The target is holo-[acyl-carrier-protein] synthase from Pseudomonadota.

Target sequence: MIDDILGLGCDILEVDRLEGLLRKGRDVFIKRVLTTAEIDEYERRSDKSAIRGTLFVATRYCAKEAFSKAMGTGVGAHFSFQDLSVLNSDSGAPVLVYSERLENWLQSRRAQAKISISDEQNYVIATVILYSKQ

Starting minibinder sequence: SEEEEEELEEKMEKIMDKLMKKLDKALKDVFKKGRKHAKKGGGKRMSEKEVEAIYMKKVKKLLKIFKEENEEELKN

Here is the predicted structure of the unmutated complex.
Amino acid sequence: MIDDILGLGCDILEVDRLEGLLRKGRDVFIKRVLTTAEIDEYERRSDKSAIRGTLFVATRYCAKEAFSKAMGTGVGAHFSFQDLSVLNSDSGAPVLVYSERLENWLQSRRAQAKISISDEQNYVIATVILYSKQ
Amino acid sequence: SEEEEEELEEKMEKIMDKLMKKLDKALKDVFKKGRKHAKKGGGKRMSEKEVEAIYMKKVKKLLKIFKEENEEELKN
Repeated sequence: MIDDILGLGCDILEVDRLEGLLRKGRDVFIKRVLTTAEIDEYERRSDKSAIRGTLFVATRYCAKEAFSKAMGTGVGAHFSFQDLSVLNSDSGAPVLVYSERLENWLQSRRAQAKISISDEQNYVIATVILYSKQ
Repeated sequence: SEEEEEELEEKMEKIMDKLMKKLDKALKDVFKKGRKHAKKGGGKRMSEKEVEAIYMKKVKKLLKIFKEENEEELKN
């Protein structure tokens, strides 16, 4: 059960560095990183404040990088930013929603994912563990 | 049975949630130590790579401990 850890990925990002990336092409970056479902939530948070919108993008970018590392593939031919939506339940806990191809990839390995997302001072940190439900 | 499978899945979910909470605490400890070091030496804030290296070492250690502890529990 737990000894079937399939992968572990972590990504850490300084928020100031992300802000610099966004200044170079905010709309292009948002459309590349966020899915349609995530864009709706991004817009709601941005309407409340610019920093909330920026943190939403930062956490999702970081989460998806961590997920790709846990898969062992990185972002590329097997995983794109559009394959994963990181949403929130009513309680605020992260909820992962997968594209068909990522769902198939996970199912072929009987894999499940757990994710932790945190913002600490000027950092966003995401940790993803893939494990087998055997 | 379906009830036994559902019970095991709930147990596994709780175990993984506990692990994730311990990972969050490990991260806060890394940042707490970094703040203490910076204040004493007037040093720079740790880089992303420095934080990642320290955190991942702690994560791997926690995973090993959790694996050992939960293998015993799940055998029952």

Every structure and binding effect described here was computed, not measured.

The first mutant carried Lys67→Thr in the binder's second helix, where the lysine had rested against the target's Ile2. With this replacement in place, predicted binding was about the same as for the starting design, which remained the running best. The threonine lay against the target's Met1 instead, apparently an even trade.

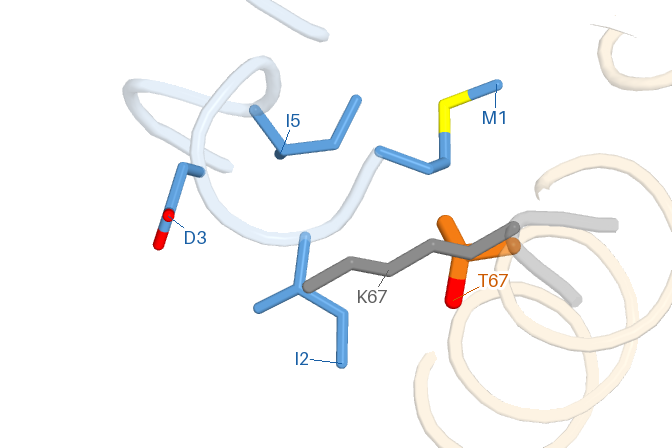
Lys67→Thr, with the old side chain in gray, the new one in orange and target residues Met1, Ile2, Asp3 and Ile5 in blue. Dashes in these pictures mark polar contacts in a single prediction; some don't hold up in repeat predictions, and the text doesn't count them.

Farther along that helix, Leu74→Lys replaced a leucine that touched the target's Met1. Introduced into this binder, it was a neutral change for predicted binding and was not kept. The lysine found no lasting partner, which suggested that the leucine's contact had been worth little.

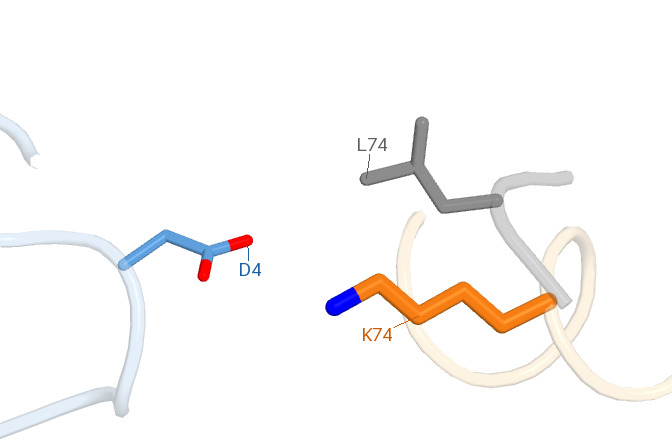
Leu74→Lys near the target's Asp4, with the old binder laid onto the new pose.

Leu74→Arg swapped the same leucine, beside the target's Met1, for a different positive residue. The target was predicted to be held more tightly, and this mutant became the running best. The arginine kept the Met1 contact while forming a salt bridge to the target's Asp3 and a hydrogen bond to its backbone. Since lysine had not helped, arginine's reach and broad hydrogen-bonding head probably mattered more than charge alone.

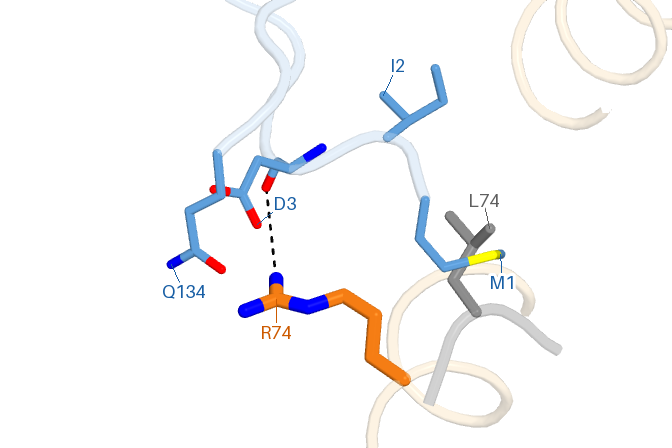
Leu74→Arg near target residues Met1, Ile2 and Asp3, with the old binder laid onto the new pose.

In the binder's first helix, Met16→Leu altered a side chain nestled against the target's Ile2, Lys114 and Tyr131. Computed binding suffered, so the methionine stayed. Leucine reached the same partners, but the binder's nearby Met12 lost the target's Tyr131 and Lys133. A branched side chain may have fitted less comfortably among its neighbors than a flexible one.

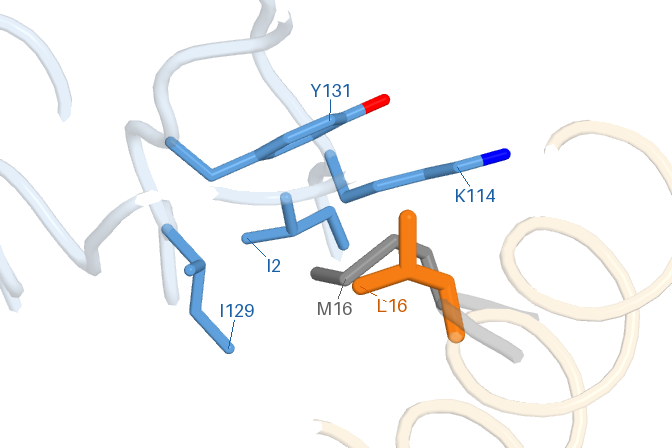
Met16→Leu among target residues Ile2, Lys114, Ile129 and Tyr131.

Leu63→Phe enlarged a second-helix residue that leaned on the target's Leu8. This mutant was predicted to bind far less strongly and was dropped. The ring reached the target's Ile5 and Ile129 as well as Leu8, but the binder's Met12 came away from the target's Met1, Ile2 and Lys133. The added bulk likely disturbed the packing around it.

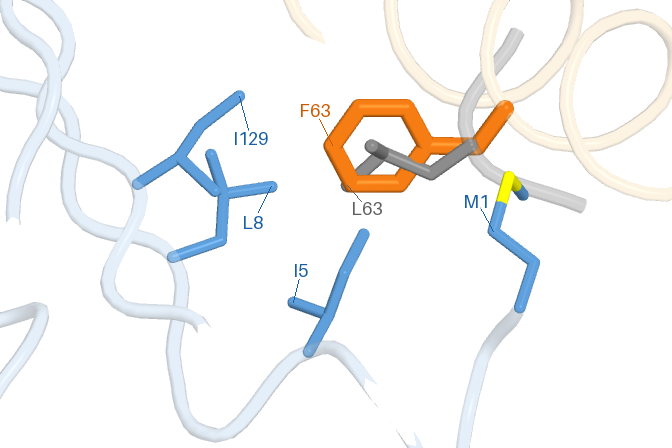
Leu63→Phe with target residues Met1, Ile5, Leu8 and Ile129.

Leu19→Phe put a ring on the first helix, where leucine met the target's Ile129. With it in place, modelled binding was weaker than for the running best. Phenylalanine still met Ile129, but the binder's Met20 no longer did, and its Met12 lost the target's Tyr131, perhaps through crowding.

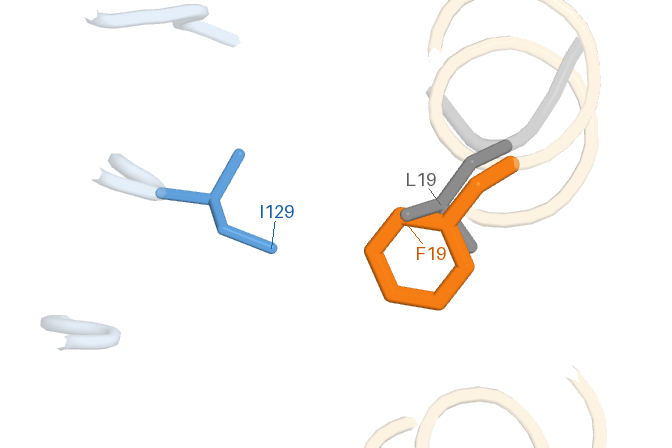
Leu19→Phe beside the target's Ile129.

The next mutant paired Met20→Ile with Phe31→Met in the first helix. Met20 had covered the target's Lys114, Ile115, Ser116 and Ile129, while Phe31 lay on the target's Glu120, Tyr123 and Ile125. The pair was a setback for predicted binding and was discarded. The isoleucine missed Lys114, whereas the new methionine retained the ring's partners. Either shorter reach or lost aromatic surface could have been responsible.

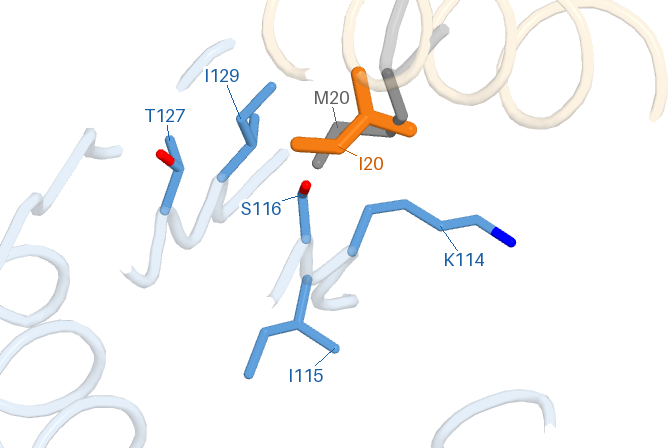
Met20→Ile with target residues Lys114, Ile115, Ser116 and Ile129.

Phe66→Leu removed a second-helix ring that contacted the target's Ile2 and Ile5. Were it adopted, the target was expected to be held more weakly, so phenylalanine stayed. Leucine reached only Ile2, which the binder's Met12 and Met16 both lost. The larger side chain may have helped organize this hydrophobic cluster.

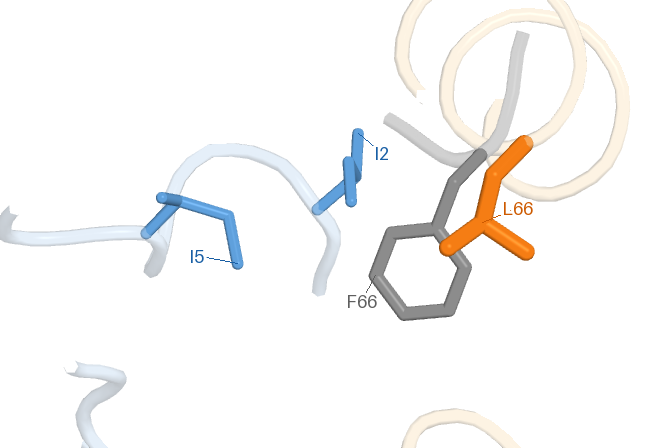
Phe66→Leu beside the target's Ile2 and Ile5.

Leu8→Ile and Glu13→Asn came together in the binder's first helix. The leucine had only grazed the target's Met1, and the glutamate had formed a salt bridge with the target's Lys114. Predicted binding improved, and both replacements joined the running best. Isoleucine remained at the fringe, asparagine hydrogen-bonded to Lys114, and the binder's Glu52 gained a salt bridge to the target's Lys69. These contacts did not clearly explain the gain, and neither replacement could be credited alone.

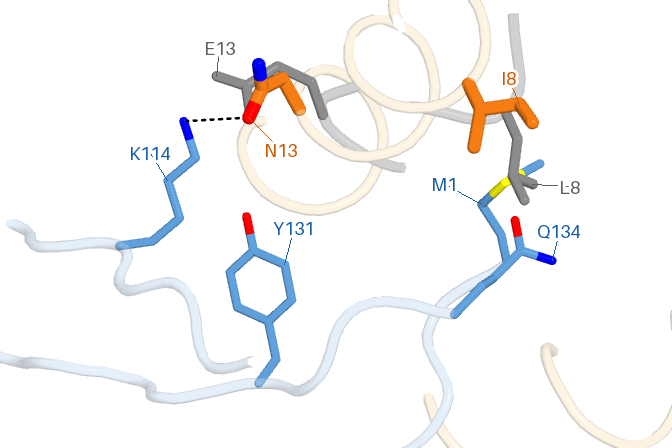
Glu13→Asn and Leu8→Ile with target residues Met1, Lys114, Tyr131 and Gln134.

Leu19→Tyr revisited the binder leucine that sat on the target's Ile129. The mutant was computed to bind much less strongly and was set aside. Tyrosine kept that contact, but the binder's Leu23 lost it, and the binder's Asn13 lost its hydrogen bond to the target's Lys114. As with phenylalanine, the ring seemed too bulky, and a hydroxyl in greasy surroundings may have added to the cost.

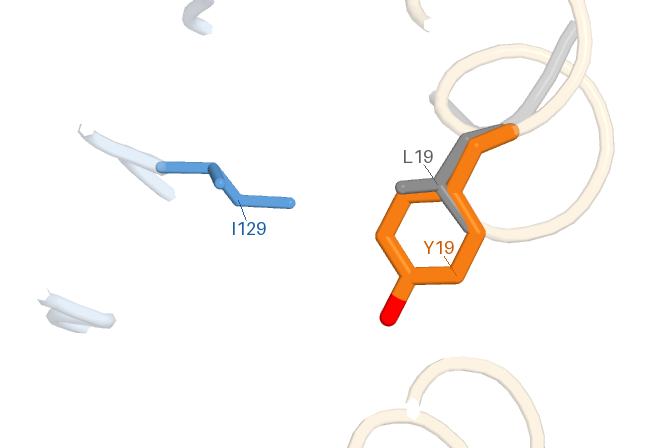
Leu19→Tyr beside the target's Ile129.

Arg45→Lys, in the binder's connecting loop, was combined with Leu63→Phe. The arginine had brushed the target's Glu14, Asp16, Asn122 and Tyr123, and the leucine had touched the target's Leu8. With both in place, predicted binding was far weaker than for the running best. No reliable bound arrangement emerged, so there were no contacts to interpret, though the earlier result for Leu63→Phe made it the likelier cause.

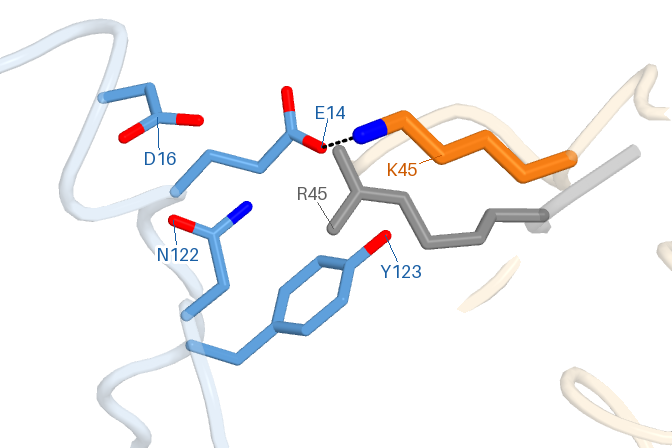
Arg45→Lys with target residues Glu14, Asp16, Asn122 and Tyr123.

Glu48→Gln and Asn70→Phe changed opposite ends of the second helix. Glu48 had lain along the target's Ile12, Leu13 and Glu14, hydrogen-bonding to the backbone of Glu14 despite their like charges and forming a salt bridge with the target's Arg17. Asn70 had hydrogen-bonded to the backbone of the target's Ile2. Together, the replacements were a major setback for predicted binding and were dropped. The binder could not be placed with confidence. Lost charge pairing, a lost hydrogen bond or the ring's bulk might each have contributed.

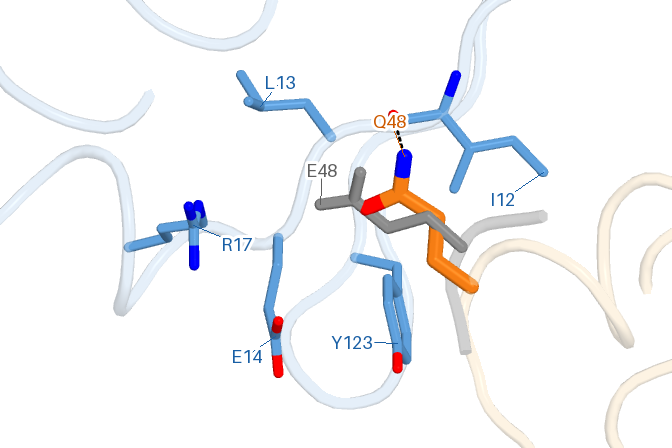
Glu48→Gln with target residues Ile12, Leu13, Glu14 and Arg17.

Leu63→Tyr placed another aromatic residue where the binder's leucine met the target's Leu8. The target was predicted to be held far more weakly, and leucine was retained. Tyrosine gave up Leu8 for the target's Ile5 and a hydrogen bond to its Asp4. Both rings tried here found new partners yet fared poorly, suggesting that this space suited a smaller aliphatic side chain.

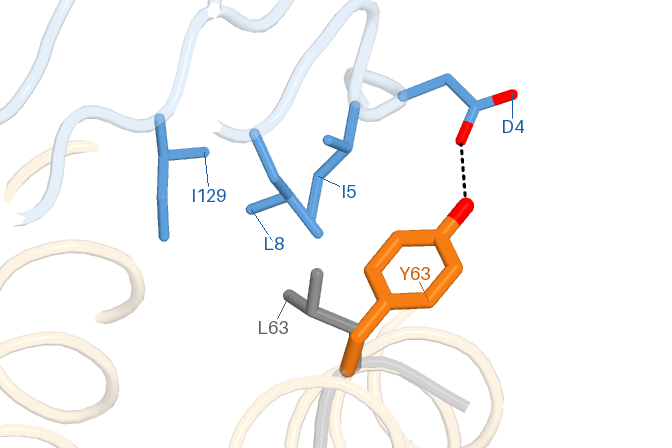
Leu63→Tyr with target residues Asp4, Ile5, Leu8 and Ile129.

Glu52→Ser shortened a second-helix residue that lay against the target's Ile12 and paired with its Lys69. Modelled binding suffered, leaving the running best unchanged. Serine made no salt bridge and only skimmed Ile12, so glutamate's length, its charge or both had probably been useful.

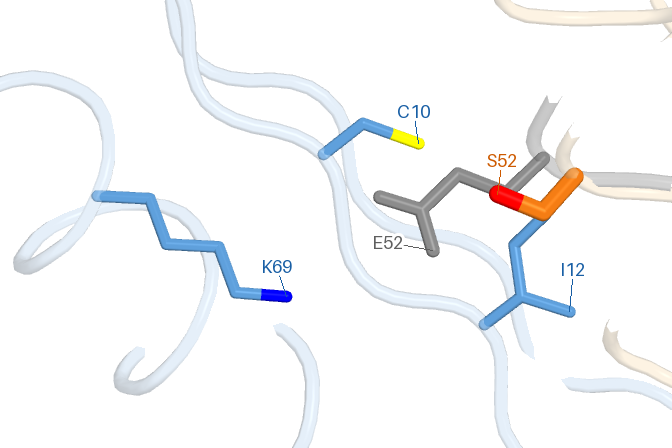
Glu52→Ser with target residues Cys10, Ile12 and Lys69.

Arg35→Lys exchanged positive residues on the first helix, where arginine made glancing contact with the target's Gln121. The mutant was predicted to bind about as strongly and was not carried forward. Lysine had no persistent partner, and there had apparently been little to lose.

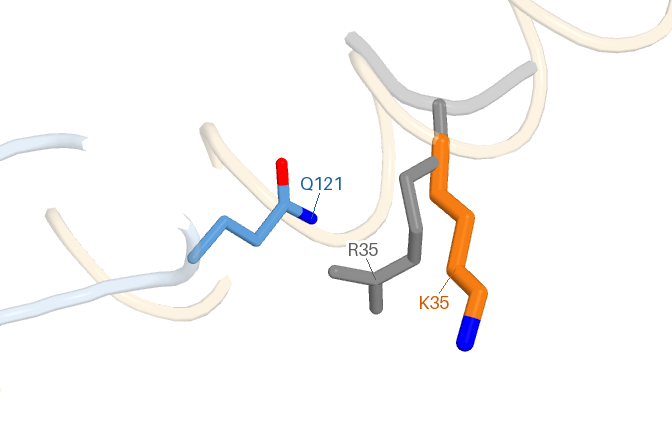
Arg35→Lys near the target's Gln121.

Leu27→Ala trimmed a first-helix side chain that pressed on the target's Ile125. With alanine in place, predicted binding was far stronger than for the running best, and this mutant took over that role. Alanine still touched Ile125. The binder's Phe31 spread onto the target's Ser118 and Asp119, while the binder's Leu23 shifted from the target's Ile129 to Thr127. The smaller residue probably let the helix settle better against the target's strands, outweighing losses that included the salt bridge to the target's Lys69.

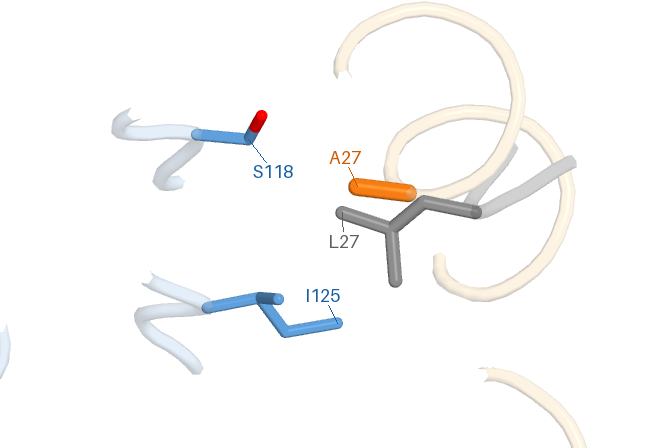
Leu27→Ala beside the target's Ser118 and Ile125.

Glu4→Ala removed a charge near the start of the binder, at a position with no regular target contact. It was a neutral change for computed binding and was not kept. Alanine made no lasting contact either, as expected for a site outside the interface.

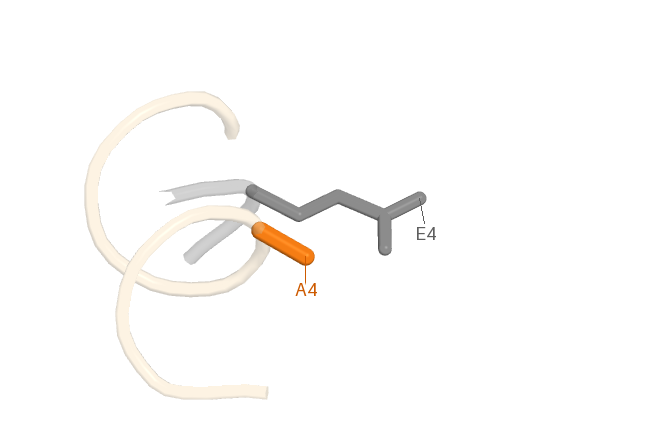
Glu4→Ala, with no target residue close enough to draw.

Lys36→Glu reversed the charge of a first-helix residue that also lacked a stable partner. Were it adopted, the target was expected to be held about equally tightly, so lysine stayed. Glutamate likewise engaged nothing, and was presumably too distant for its charge to matter.

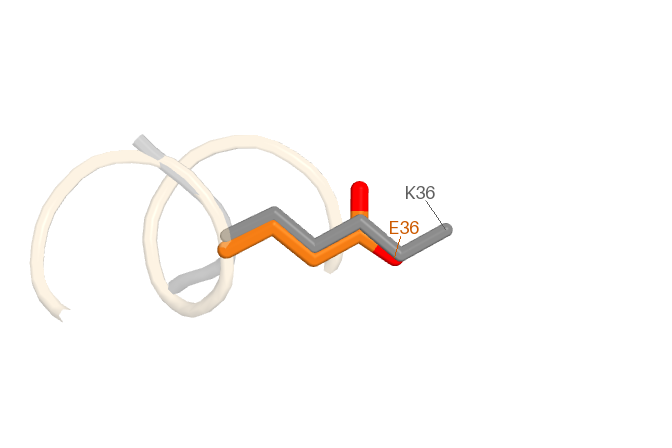
Lys36→Glu, with no target residue near enough to show.

Arg45→Lys returned alongside Asn70→Leu. By now, the binder's arginine formed a salt bridge with the target's Asp16 and both touched and hydrogen-bonded to its Asn122. The binder's asparagine still bonded to the backbone of the target's Ile2. Predicted binding was essentially unaffected, and neither replacement was kept. Lysine preserved the salt bridge and the Asn122 packing, and leucine rested on Ile2, but both hydrogen bonds disappeared. Those bonds may have been dispensable, or the new packing may have offset their loss.

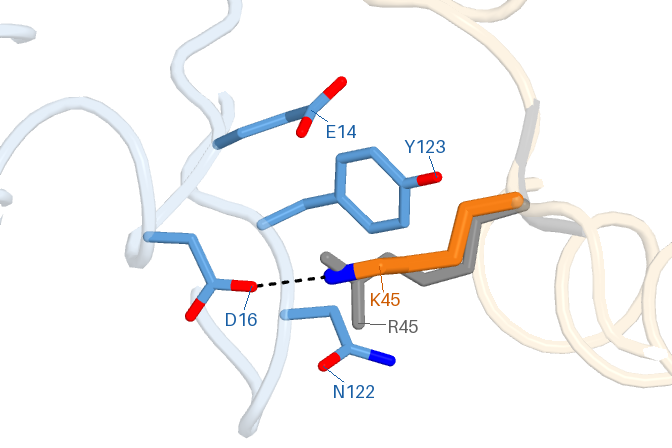
Arg45→Lys near target residues Glu14, Asp16, Asn122 and Tyr123.

The best design overall carried Leu8→Ile, Glu13→Asn, Leu27→Ala and Leu74→Arg. It was predicted to bind far better than the starting design, with a confidently modelled interface.

Final sequence: SEEEEEEIEEKMNKIMDKLMKKLDKAAKDVFKKGRKHAKKGGGKRMSEKEVEAIYMKKVKKLLKIFKEENEEERKN

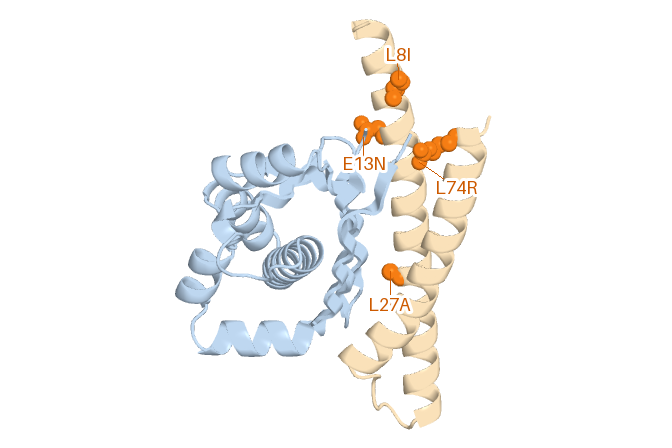
The whole final complex, with the target in pale blue, the binder in pale orange and side chains that differ from the start as orange spheres.

For this target, the predictions favored a closely fitted hydrophobic face laid across its strands. On the binder's first helix, Met12, Met16, Leu19 and Met20 covered the patch around the target's Ile129 and Tyr131, with flexible methionine preferred to leucine at position 16. A small Ala27 sat over the target's Ile125, beside the binder's broad Phe31. On the second helix, Tyr55 hydrogen-bonded to the target's Thr127, Val59 and Leu63 met the target's Leu8, and position 66 did better with phenylalanine than leucine near the target's Ile5.

Around that face, the favored design matched polar partners: the binder's Asn13 and Asp17 with the target's Lys114, a positive residue at binder position 45 with the target's Asp16, and the binder's Glu48 with the target's Arg17. Binder position 52 did better with glutamate than serine against the target's Ile12, and position 74 did best with arginine, which reached the target's Asp3. Charge changes away from the interface offered little. Above all, the predictions argued against aromatic rings at binder positions 19 and 63, while the largest gain came from making a contacting side chain smaller.